Designing a nanobody against the deacylase YbaK

How can a binder grip a surface where oily side chains lie among exposed backbone groups? Covering the side chains displaces water favorably, but any polar group buried along with them needs a new hydrogen-bond partner. This is the problem posed by a site on Cys-tRNA(Pro)/Cys-tRNA(Cys) deacylase YbaK from Vibrionaceae. All structures and outcomes here are computed predictions, and real binding may differ.

Target sequence: MTSIDTPILSILRDAGIAHRLLPHESEATTILDAATQRGVKPDQLVKSMLLRDMGGQMALACVPGTASVDPKKVRDLLGCRRMTMVDSKHVQSITGYSPGMVTPISVFGMLPIFFDPSLGEFEYINISSGSPMAGVELRFQDLVDFCGPTIADIRRDDETAT

Starting nanobody (VHH): QVQLVESGGGLVQAGGSLRLSCAASGYTDSILAMGWFRQAPGKEREGVAAMALRTGFTLYADSVKGRFTISRDKGKNTVYLQMDSLKPEDTATYYCAARLRTSLVWEFDQWGQGTQVTVSS

This is the structural model for those sequences.
């Protein structure tokens, strides 16, 4: 069996953070697919979105898997004029990393991190492992303690509505 | 207690390359990220590239993506900025900066003295 080893997993081991690898049968293409393959609820997945303002200020905003980030709420928290989400196609050109490597773990120490309070509704949550073939489960509080996010309302109020 | 010393600046023709170095000394275990900023005369300082030292994660300004590469020396707290395909617009004073564990905001708050890069047409 091929073992998965990524920079994200190395960081977790080095920090002594308890975690569990949740393998996929195939590459997941959506949050719902990833959650199904891992056997967890979609809202246990941490959806991490990279945001940028016109001046190059960046932030990472994290919401449950079924929610979306409201860039205006993040802009207001940072006190800047305008923020937009970085399109997934451009994440690699800006960061040198695939979108799956942009997580609260990987950006720690480099830019502000915001968590929506609804992530705290679960004791255990999932982040990307850095491999498309697995997610990583860890305690929500351990993730908060590691990356020191600002916990604030940052999600779109009506995205799950029809 | 962290000192940052830049080197490698100079004059180069458009299309040329330079490699900047930044050596960190002092209580370097406190450094979470290092990066490069630049300021041209009459302009605001802007971020160019940054690296989270623990993870290797990098960020680049749009204006330099694909041309500039940030890297680090394994075993030392030295970061480099490889600047390829230089343009006259890249002319600026380039500053190394660090973000420490004790910084409660996302700002880089430790700065080097700067090194001049001049790109002639």
């Amino acid at each position: 069996m091929t073992s998965i080893d990524t920079p994200i997993l190395s960081i977790l081991r080095d920090a002594g953070i308890a975690h569990r690898l949740l393998p996929h049968e195939s590459e997941a293409t959506t949050i719902l697919d990833a959650a199904t393959q891992r056997g967890v609820k979609p809202d246990q997945l941490v959806k991490s979105m990279l945001l940028r303002d016109m001046g190059g200020q960046m932030a990472l905003a994290c919401v449950p898997g079924t929610a979306s980030v409201d860039p205006k709420k993040v802009r207001d928290l940072l006190g800047c004029r305008r923020m937009t989400m970085v399109d997934s196609k451009h994440v690699q050109s800006i960061t040198g990393y695939s979108p799956g490597m942009v997580t609260p773990i990987s950006v720690f120490g480099m830019l502000p991190i915001f968590f929506d309070p609804s992530l705290g509704e679960f004791e255990y949550i999932n982040i990307s492992s850095g491999s498309p073939m697995a997610g990583v489960e860890l305690r929500f509080q351990d993730l908060v303690d590691f990356c020191g996010p600002t916990i604030a309302d940052i999600r779109r109020d009506d995205e799950t509505a029809t | 207690q962290v000192q940052l010393v830049e080197s490698g600046g100079g004059l180069v023709q458009a299309g040329g390359s330079l490699r900047l170095s930044c050596a960190a000394s002092g209580y370097t275990d406190s450094i979470l990220a290092m990066g490069w900023f630049r300021q041209a005369p009459g302009k605001e300082r802007e971020g160019v590239a940054a690296m989270a030292l623990r993870t290797g994660f990098t960020l680049y300004a749009d204006s330099v993506k694909g041309r500039f590469t940030i890297s680090r020396d394994k075993g030392k707290n030295t970061v480099y900025l490889q600047m390829d395909s230089l343009k006259p617009e890249d002319t600026a004073t380039y500053y190394c900066a660090a973000r420490l564990r004790t910084s409660l905001v996302w700002e880089f708050d430790q700065w080097g003295q700067g090194t001049q890069v001049t790109v002639s047409s």

Numbering is sequential along each chain and follows no antibody scheme. The nanobody's binding loops, CDR1, CDR2 and CDR3, initially gather around the target loop from Phe108 to Pro112. Each candidate adds binder mutations to the baseline, the best design so far, and is compared with it.

What does R54I/F57L do in CDR2?

Prediction: The pair is deleterious. Binder Arg54 only grazes the target, whereas Phe57 lies against target Tyr97, Val107, Met110 and their neighbors. Losing the ring is a plausible cause, but the mutations come together and the candidate cannot be placed reliably.

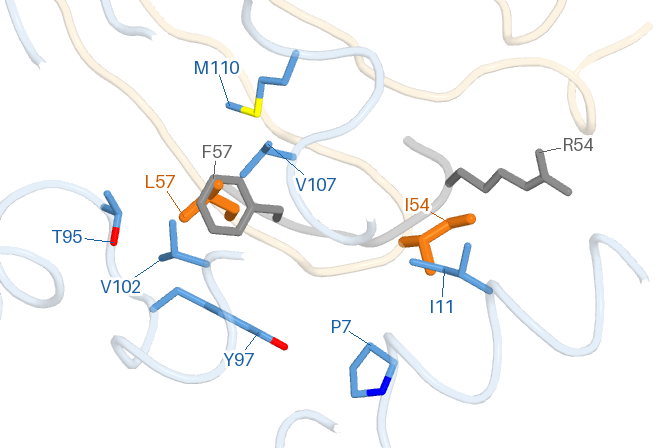
R54I/F57L near target Ile11, Tyr97 and Met110, with old side chains in gray, new ones in orange and target residues in blue. Only one of the repeated predictions is pictured each time, with dashes for its possible hydrogen bonds; the description keeps to bonds found in a majority of the models.

How do two CDR2 tyrosines, F57Y/L59Y, fare?

Prediction: They come out behind. In the baseline, binder Leu59 rests on target Met58, Thr95, Met110 and Leu111. Added hydroxyls or bulk may fit poorly on this largely nonpolar patch, though no dependable binding position emerges to show it.

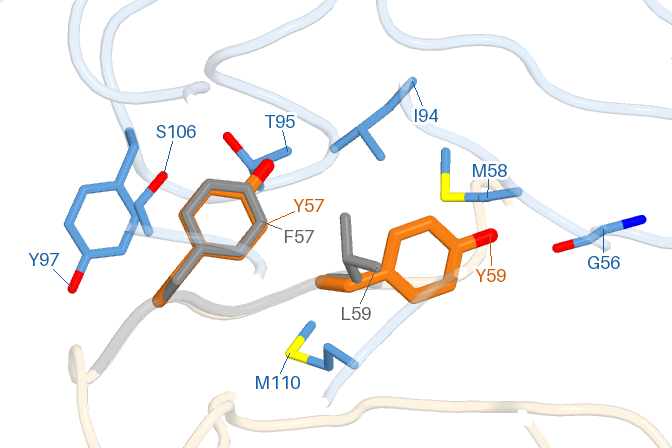
F57Y/L59Y laid onto the earlier pose, beside target Met58, Tyr97 and Met110.

What follows from L32P/T102V, in CDR1 and CDR3?

Prediction: The candidate comes out far ahead and becomes the baseline. Binder Thr102 has no consistent partner, but the similarly shaped, nonpolar Val102 settles on target Gly109, Leu111 and Pro112. Binder Pro32 gives up most of leucine's contact with target Phe108 and Gly109, and the nanobody shifts. The new packing may explain the gain, but neither mutation is tested alone.

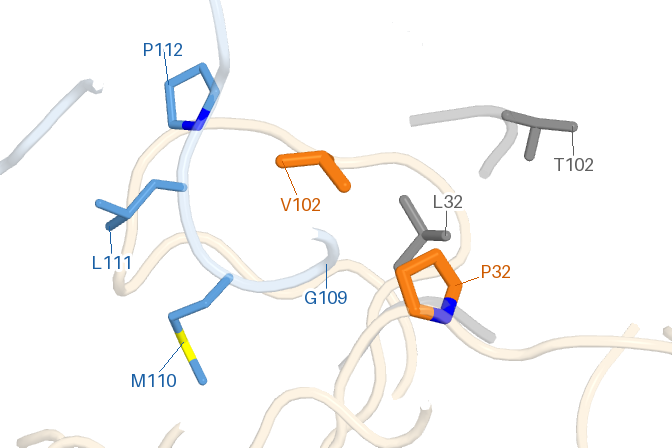
L32P/T102V by target Gly109 to Pro112, with the old binder laid onto the new pose.

What happens with V102D/V105P in CDR3?

Prediction: Binding is expected to diminish sharply. Both positions disengage, so the binder loses Val102's packing along with Val105's contact with target Met58 and backbone hydrogen bond to target Gln57. Aspartate is costly to bury and proline lacks a backbone NH, so either could contribute.

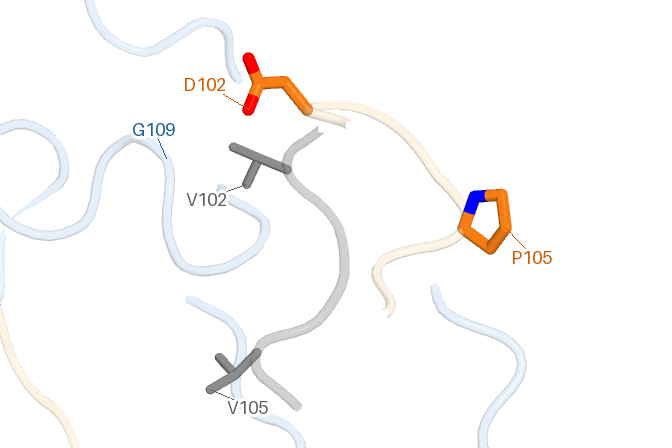
V102D/V105P near target Gly109, with the old binder laid onto the new pose.

How does T55D affect CDR2?

Prediction: It is strongly deleterious. Binder Thr55 touches target Ile11 and Ser106 and hydrogen-bonds to the latter's backbone. The candidate has no reliable placement, probably because a charged carboxylate can replace neither threonine's methyl nor its hydroxyl donor.

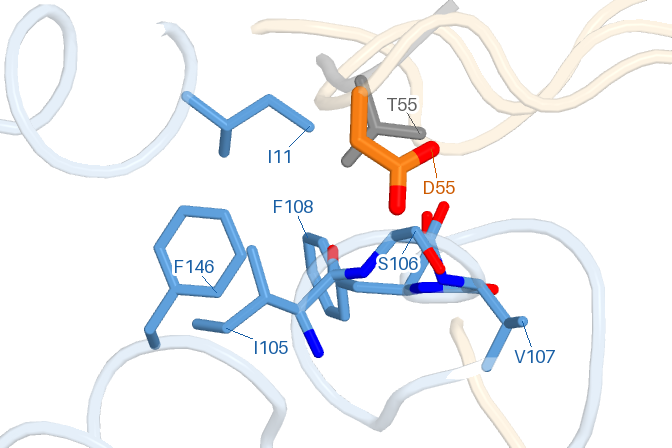
T55D laid onto the earlier pose, among target Ile11, Ser106 and Phe146.

And T58V, further along the same loop?

Prediction: The mutation is neutral and is not kept. Binder Val58 retains the backbone hydrogen bond to target Tyr97 but loses the one made by threonine's hydroxyl, which therefore seems dispensable.

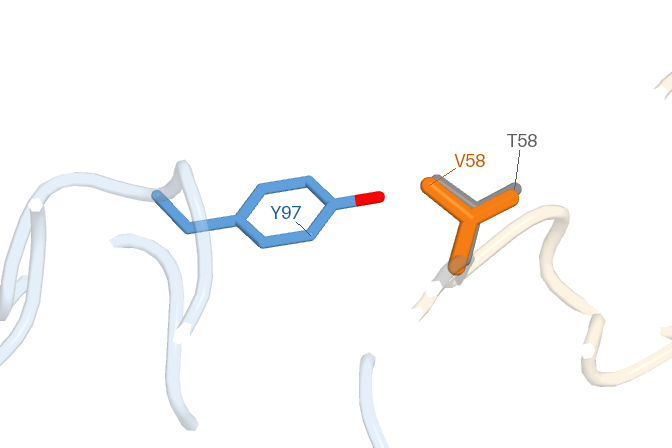
T58V beside target Tyr97.

What does a positive charge in CDR3, L104R, do?

Prediction: It is expected to boost binding, and it joins the baseline. Like leucine, binder Arg104 leans on target Gln57, but it also hydrogen-bonds to the backbone of target Leu78 and Gly79. Its long stem apparently preserves the packing while its polar tip reaches new partners.

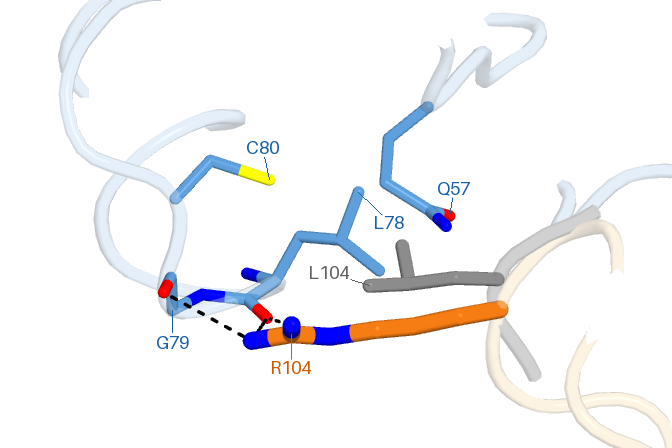
L104R with target Gln57, Leu78, Gly79 and Cys80.

What is the effect of A50G in CDR2?

Prediction: The candidate falls far behind. Binder Ala50 presses its methyl against target Met110, which glycine scarcely reaches, and binder Val102 also loses touch with target Leu111 and Pro112. That methyl may both fill space and steady the surrounding interface.

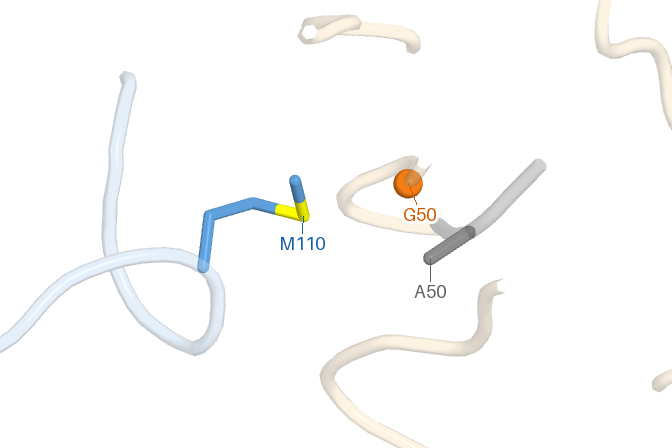
A50G next to target Met110.

How does CDR1 respond to P32L/A33S?

Prediction: The pair is beneficial and is carried forward. Restored binder Leu32 again covers target Phe108 and Gly109. Where binder Ala33 only skims the surface, Ser33 hydrogen-bonds to the backbone of target Gly109. Either mutation, or both, could supply the gain.

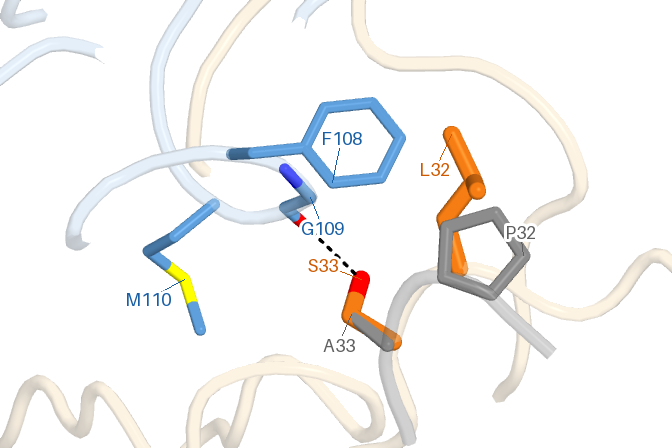
P32L/A33S against target Phe108, Gly109 and Met110.

What about G56D in CDR2?

Prediction: The result is about level, so the baseline stands. Glycine and aspartate alike just brush target Tyr97, suggesting that a charge here can stay in water.

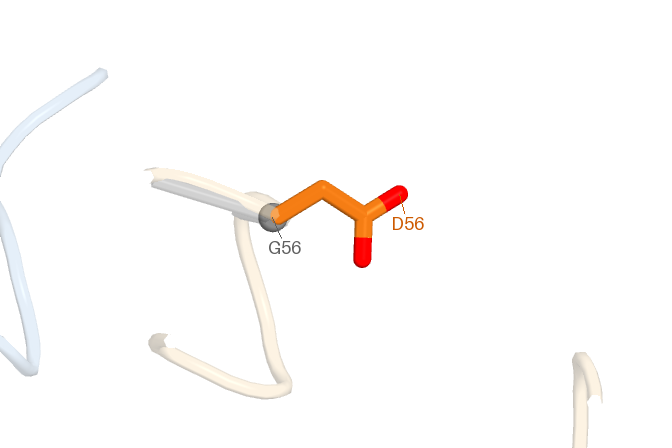
G56D, with no target residue close enough to be drawn.

How does an aromatic ring in CDR3, V102Y, fare?

Prediction: It comes out behind. Binder Tyr102 hydrogen-bonds to the backbone of target Leu111 and Ile113, but gives up valine's packing on target Gly109 and Met110. Binder Arg99 and Arg104 lose their bonds to target Met110 and Gly79, respectively. The larger ring seems to disturb more than its new bonds repay.

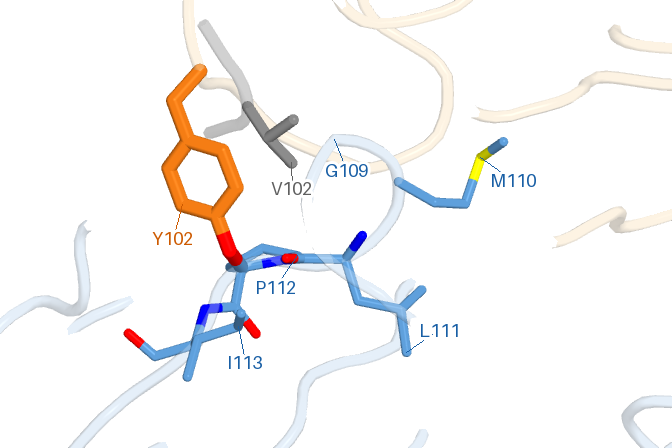
V102Y along target Gly109 to Ile113.

What comes of S33Y/F57L, in CDR1 and CDR2?

Prediction: The pair is strongly deleterious, leaving the binding position uncertain. Tyrosine may be too large for the spot where binder Ser33 meets target Gly109, and leucine may cover target Tyr97 and Met110 less well than phenylalanine. The two effects cannot be separated.

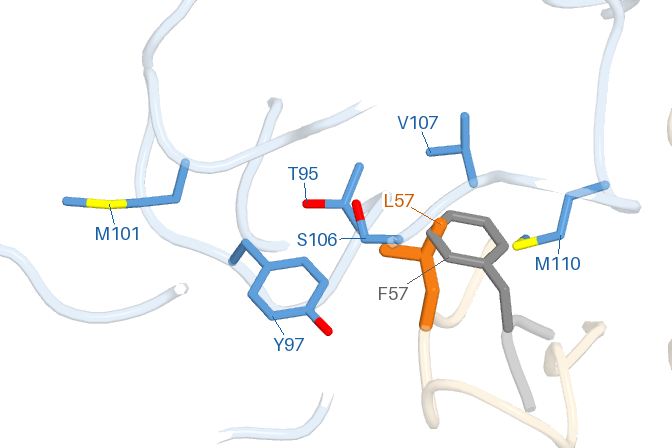
The F57L mutation amid target Tyr97, Val107 and Met110.

What does V102D do by itself?

Prediction: Modelled binding diminishes greatly. Binder Asp102 makes no lasting contact with the target stretch from Gly109 to Pro112 that valine covers, and binder Arg99 and Arg104 lose contacts too. This mutation alone is thus enough for a large loss, probably because the nonpolar patch cannot compensate a buried charge.

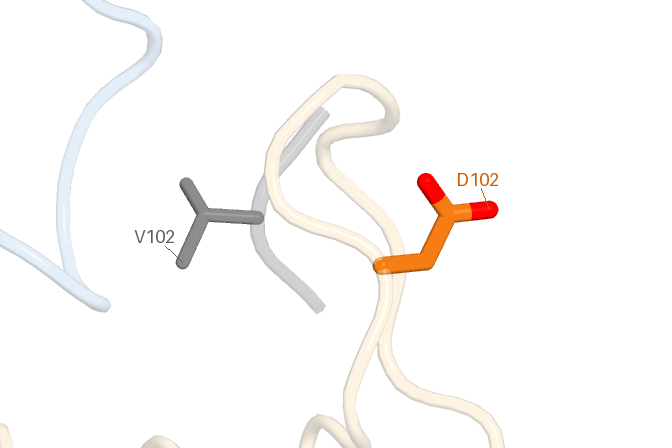
V102D with the old binder laid onto the new pose and no target residue near enough to be drawn.

How does G56D/V102I, in CDR2 and CDR3, compare?

Prediction: It is neutral and is not adopted. Binder Ile102 covers the same target residues as valine, while the backbone of binder Asp56 bonds to target Tyr97. Since G56D alone is also neutral, isoleucine appears to be an equivalent fit.

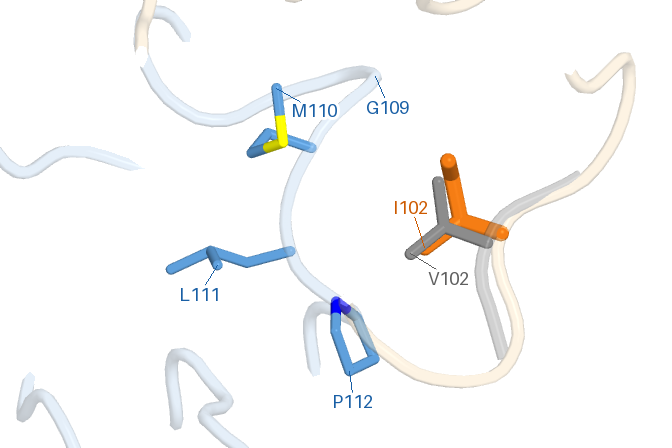
The V102I mutation against target Gly109 to Pro112.

What does a larger CDR2 side chain, A52L, bring?

Prediction: The candidate lands far behind. Binder Ala52 touches target Gly109 and Met110, and leucine reaches target Val107 and Phe108 as well. However, the nanobody shifts and its Thr55 loses hold of target Ile11 and Ser106. The added bulk seems to pry a useful neighbor away.

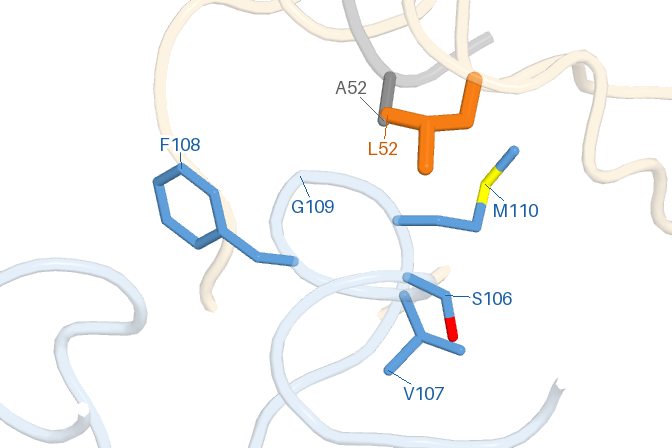
A52L beside target Ser106 to Met110.

What does R54I do on its own?

Prediction: It makes little difference, and arginine stays. Binder Arg54 now rests on target Phe146, and isoleucine keeps that contact while adding target Phe108, to no evident benefit. This points toward F57L as the trouble in R54I/F57L, although the baseline has since changed.

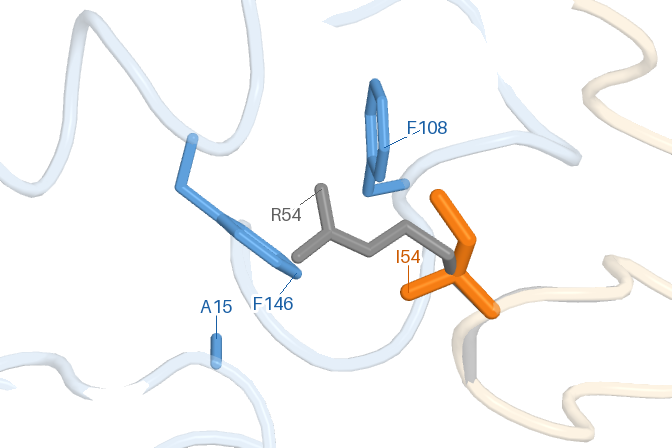
R54I near target Ala15, Phe108 and Phe146.

How does R104L/V105S play out in CDR3?

Prediction: The pair is neutral, leaving the baseline unchanged. Binder Leu104 touches target Gln57 and Leu78 but lacks arginine's hydrogen bonds. Binder Ser105 keeps valine's contacts and adds hydrogen bonds to target Gln57 and the backbone of target Met58. Gains at one position may offset losses at the other.

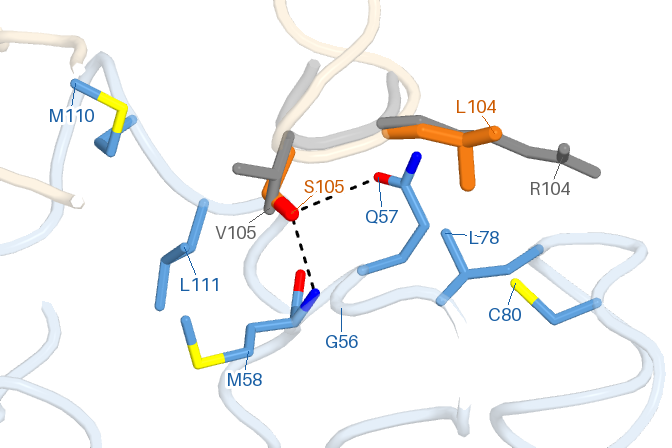
R104L/V105S with target Gln57, Met58 and Leu78.

What results from S33Q/F57L, in CDR1 and CDR2?

Prediction: Binding is expected to diminish steeply, and no trustworthy complex emerges. Glutamine may be too long to copy serine's bond to target Gly109, while the binder again loses the ring that lies on target Tyr97 and Met110. Neither mutation can be blamed alone.

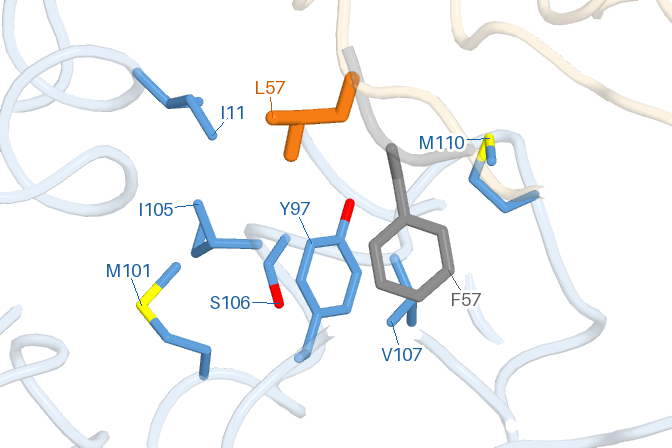
The F57L mutation among target Tyr97, Ser106, Val107 and Met110.

The best design overall is the baseline reached with P32L/A33S. It differs from the start by A33S/T102V/L104R, comes out far ahead of it in the prediction, and has a confidently modelled interface.

Final nanobody: QVQLVESGGGLVQAGGSLRLSCAASGYTDSILSMGWFRQAPGKEREGVAAMALRTGFTLYADSVKGRFTISRDKGKNTVYLQMDSLKPEDTATYYCAARLRVSRVWEFDQWGQGTQVTVSS

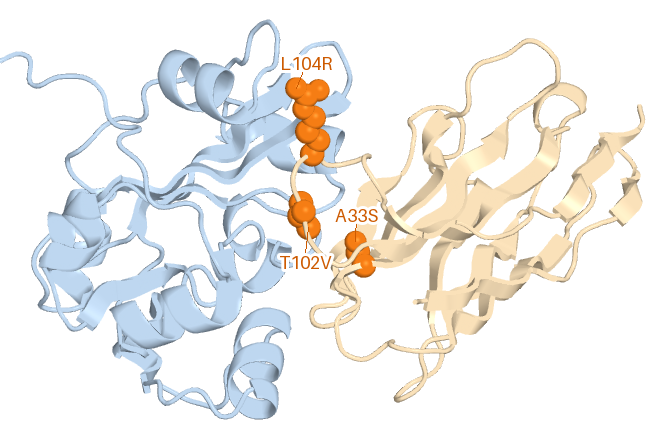
The whole final complex, with the target pale blue, the binder pale orange and the side chains that differ from the start as orange spheres.

The predictions favor a binder that fits closely around target Phe108 to Pro112, especially Met110. On the binder, that means a branched nonpolar side chain at 102, valine or isoleucine, and alanine at 50 and 52. Binder Leu32, Phe57 and Leu59 extend the packing, although none is tested in isolation. Around this core, the favored design reaches target backbone groups through its short polar Ser33 and Thr55 and its long Arg99 and Arg104. Binder positions 54, 56 and 58 tolerate the substitutions tried singly.

The predictions argue against aspartate at binder positions 55 and 102, tyrosine at 102, leucine at 52 and glycine at 50. With less certainty, since these mutations come only in pairs, they also disfavor replacing binder Phe57 or placing large residues at 33, tyrosine at 59 or proline at 105.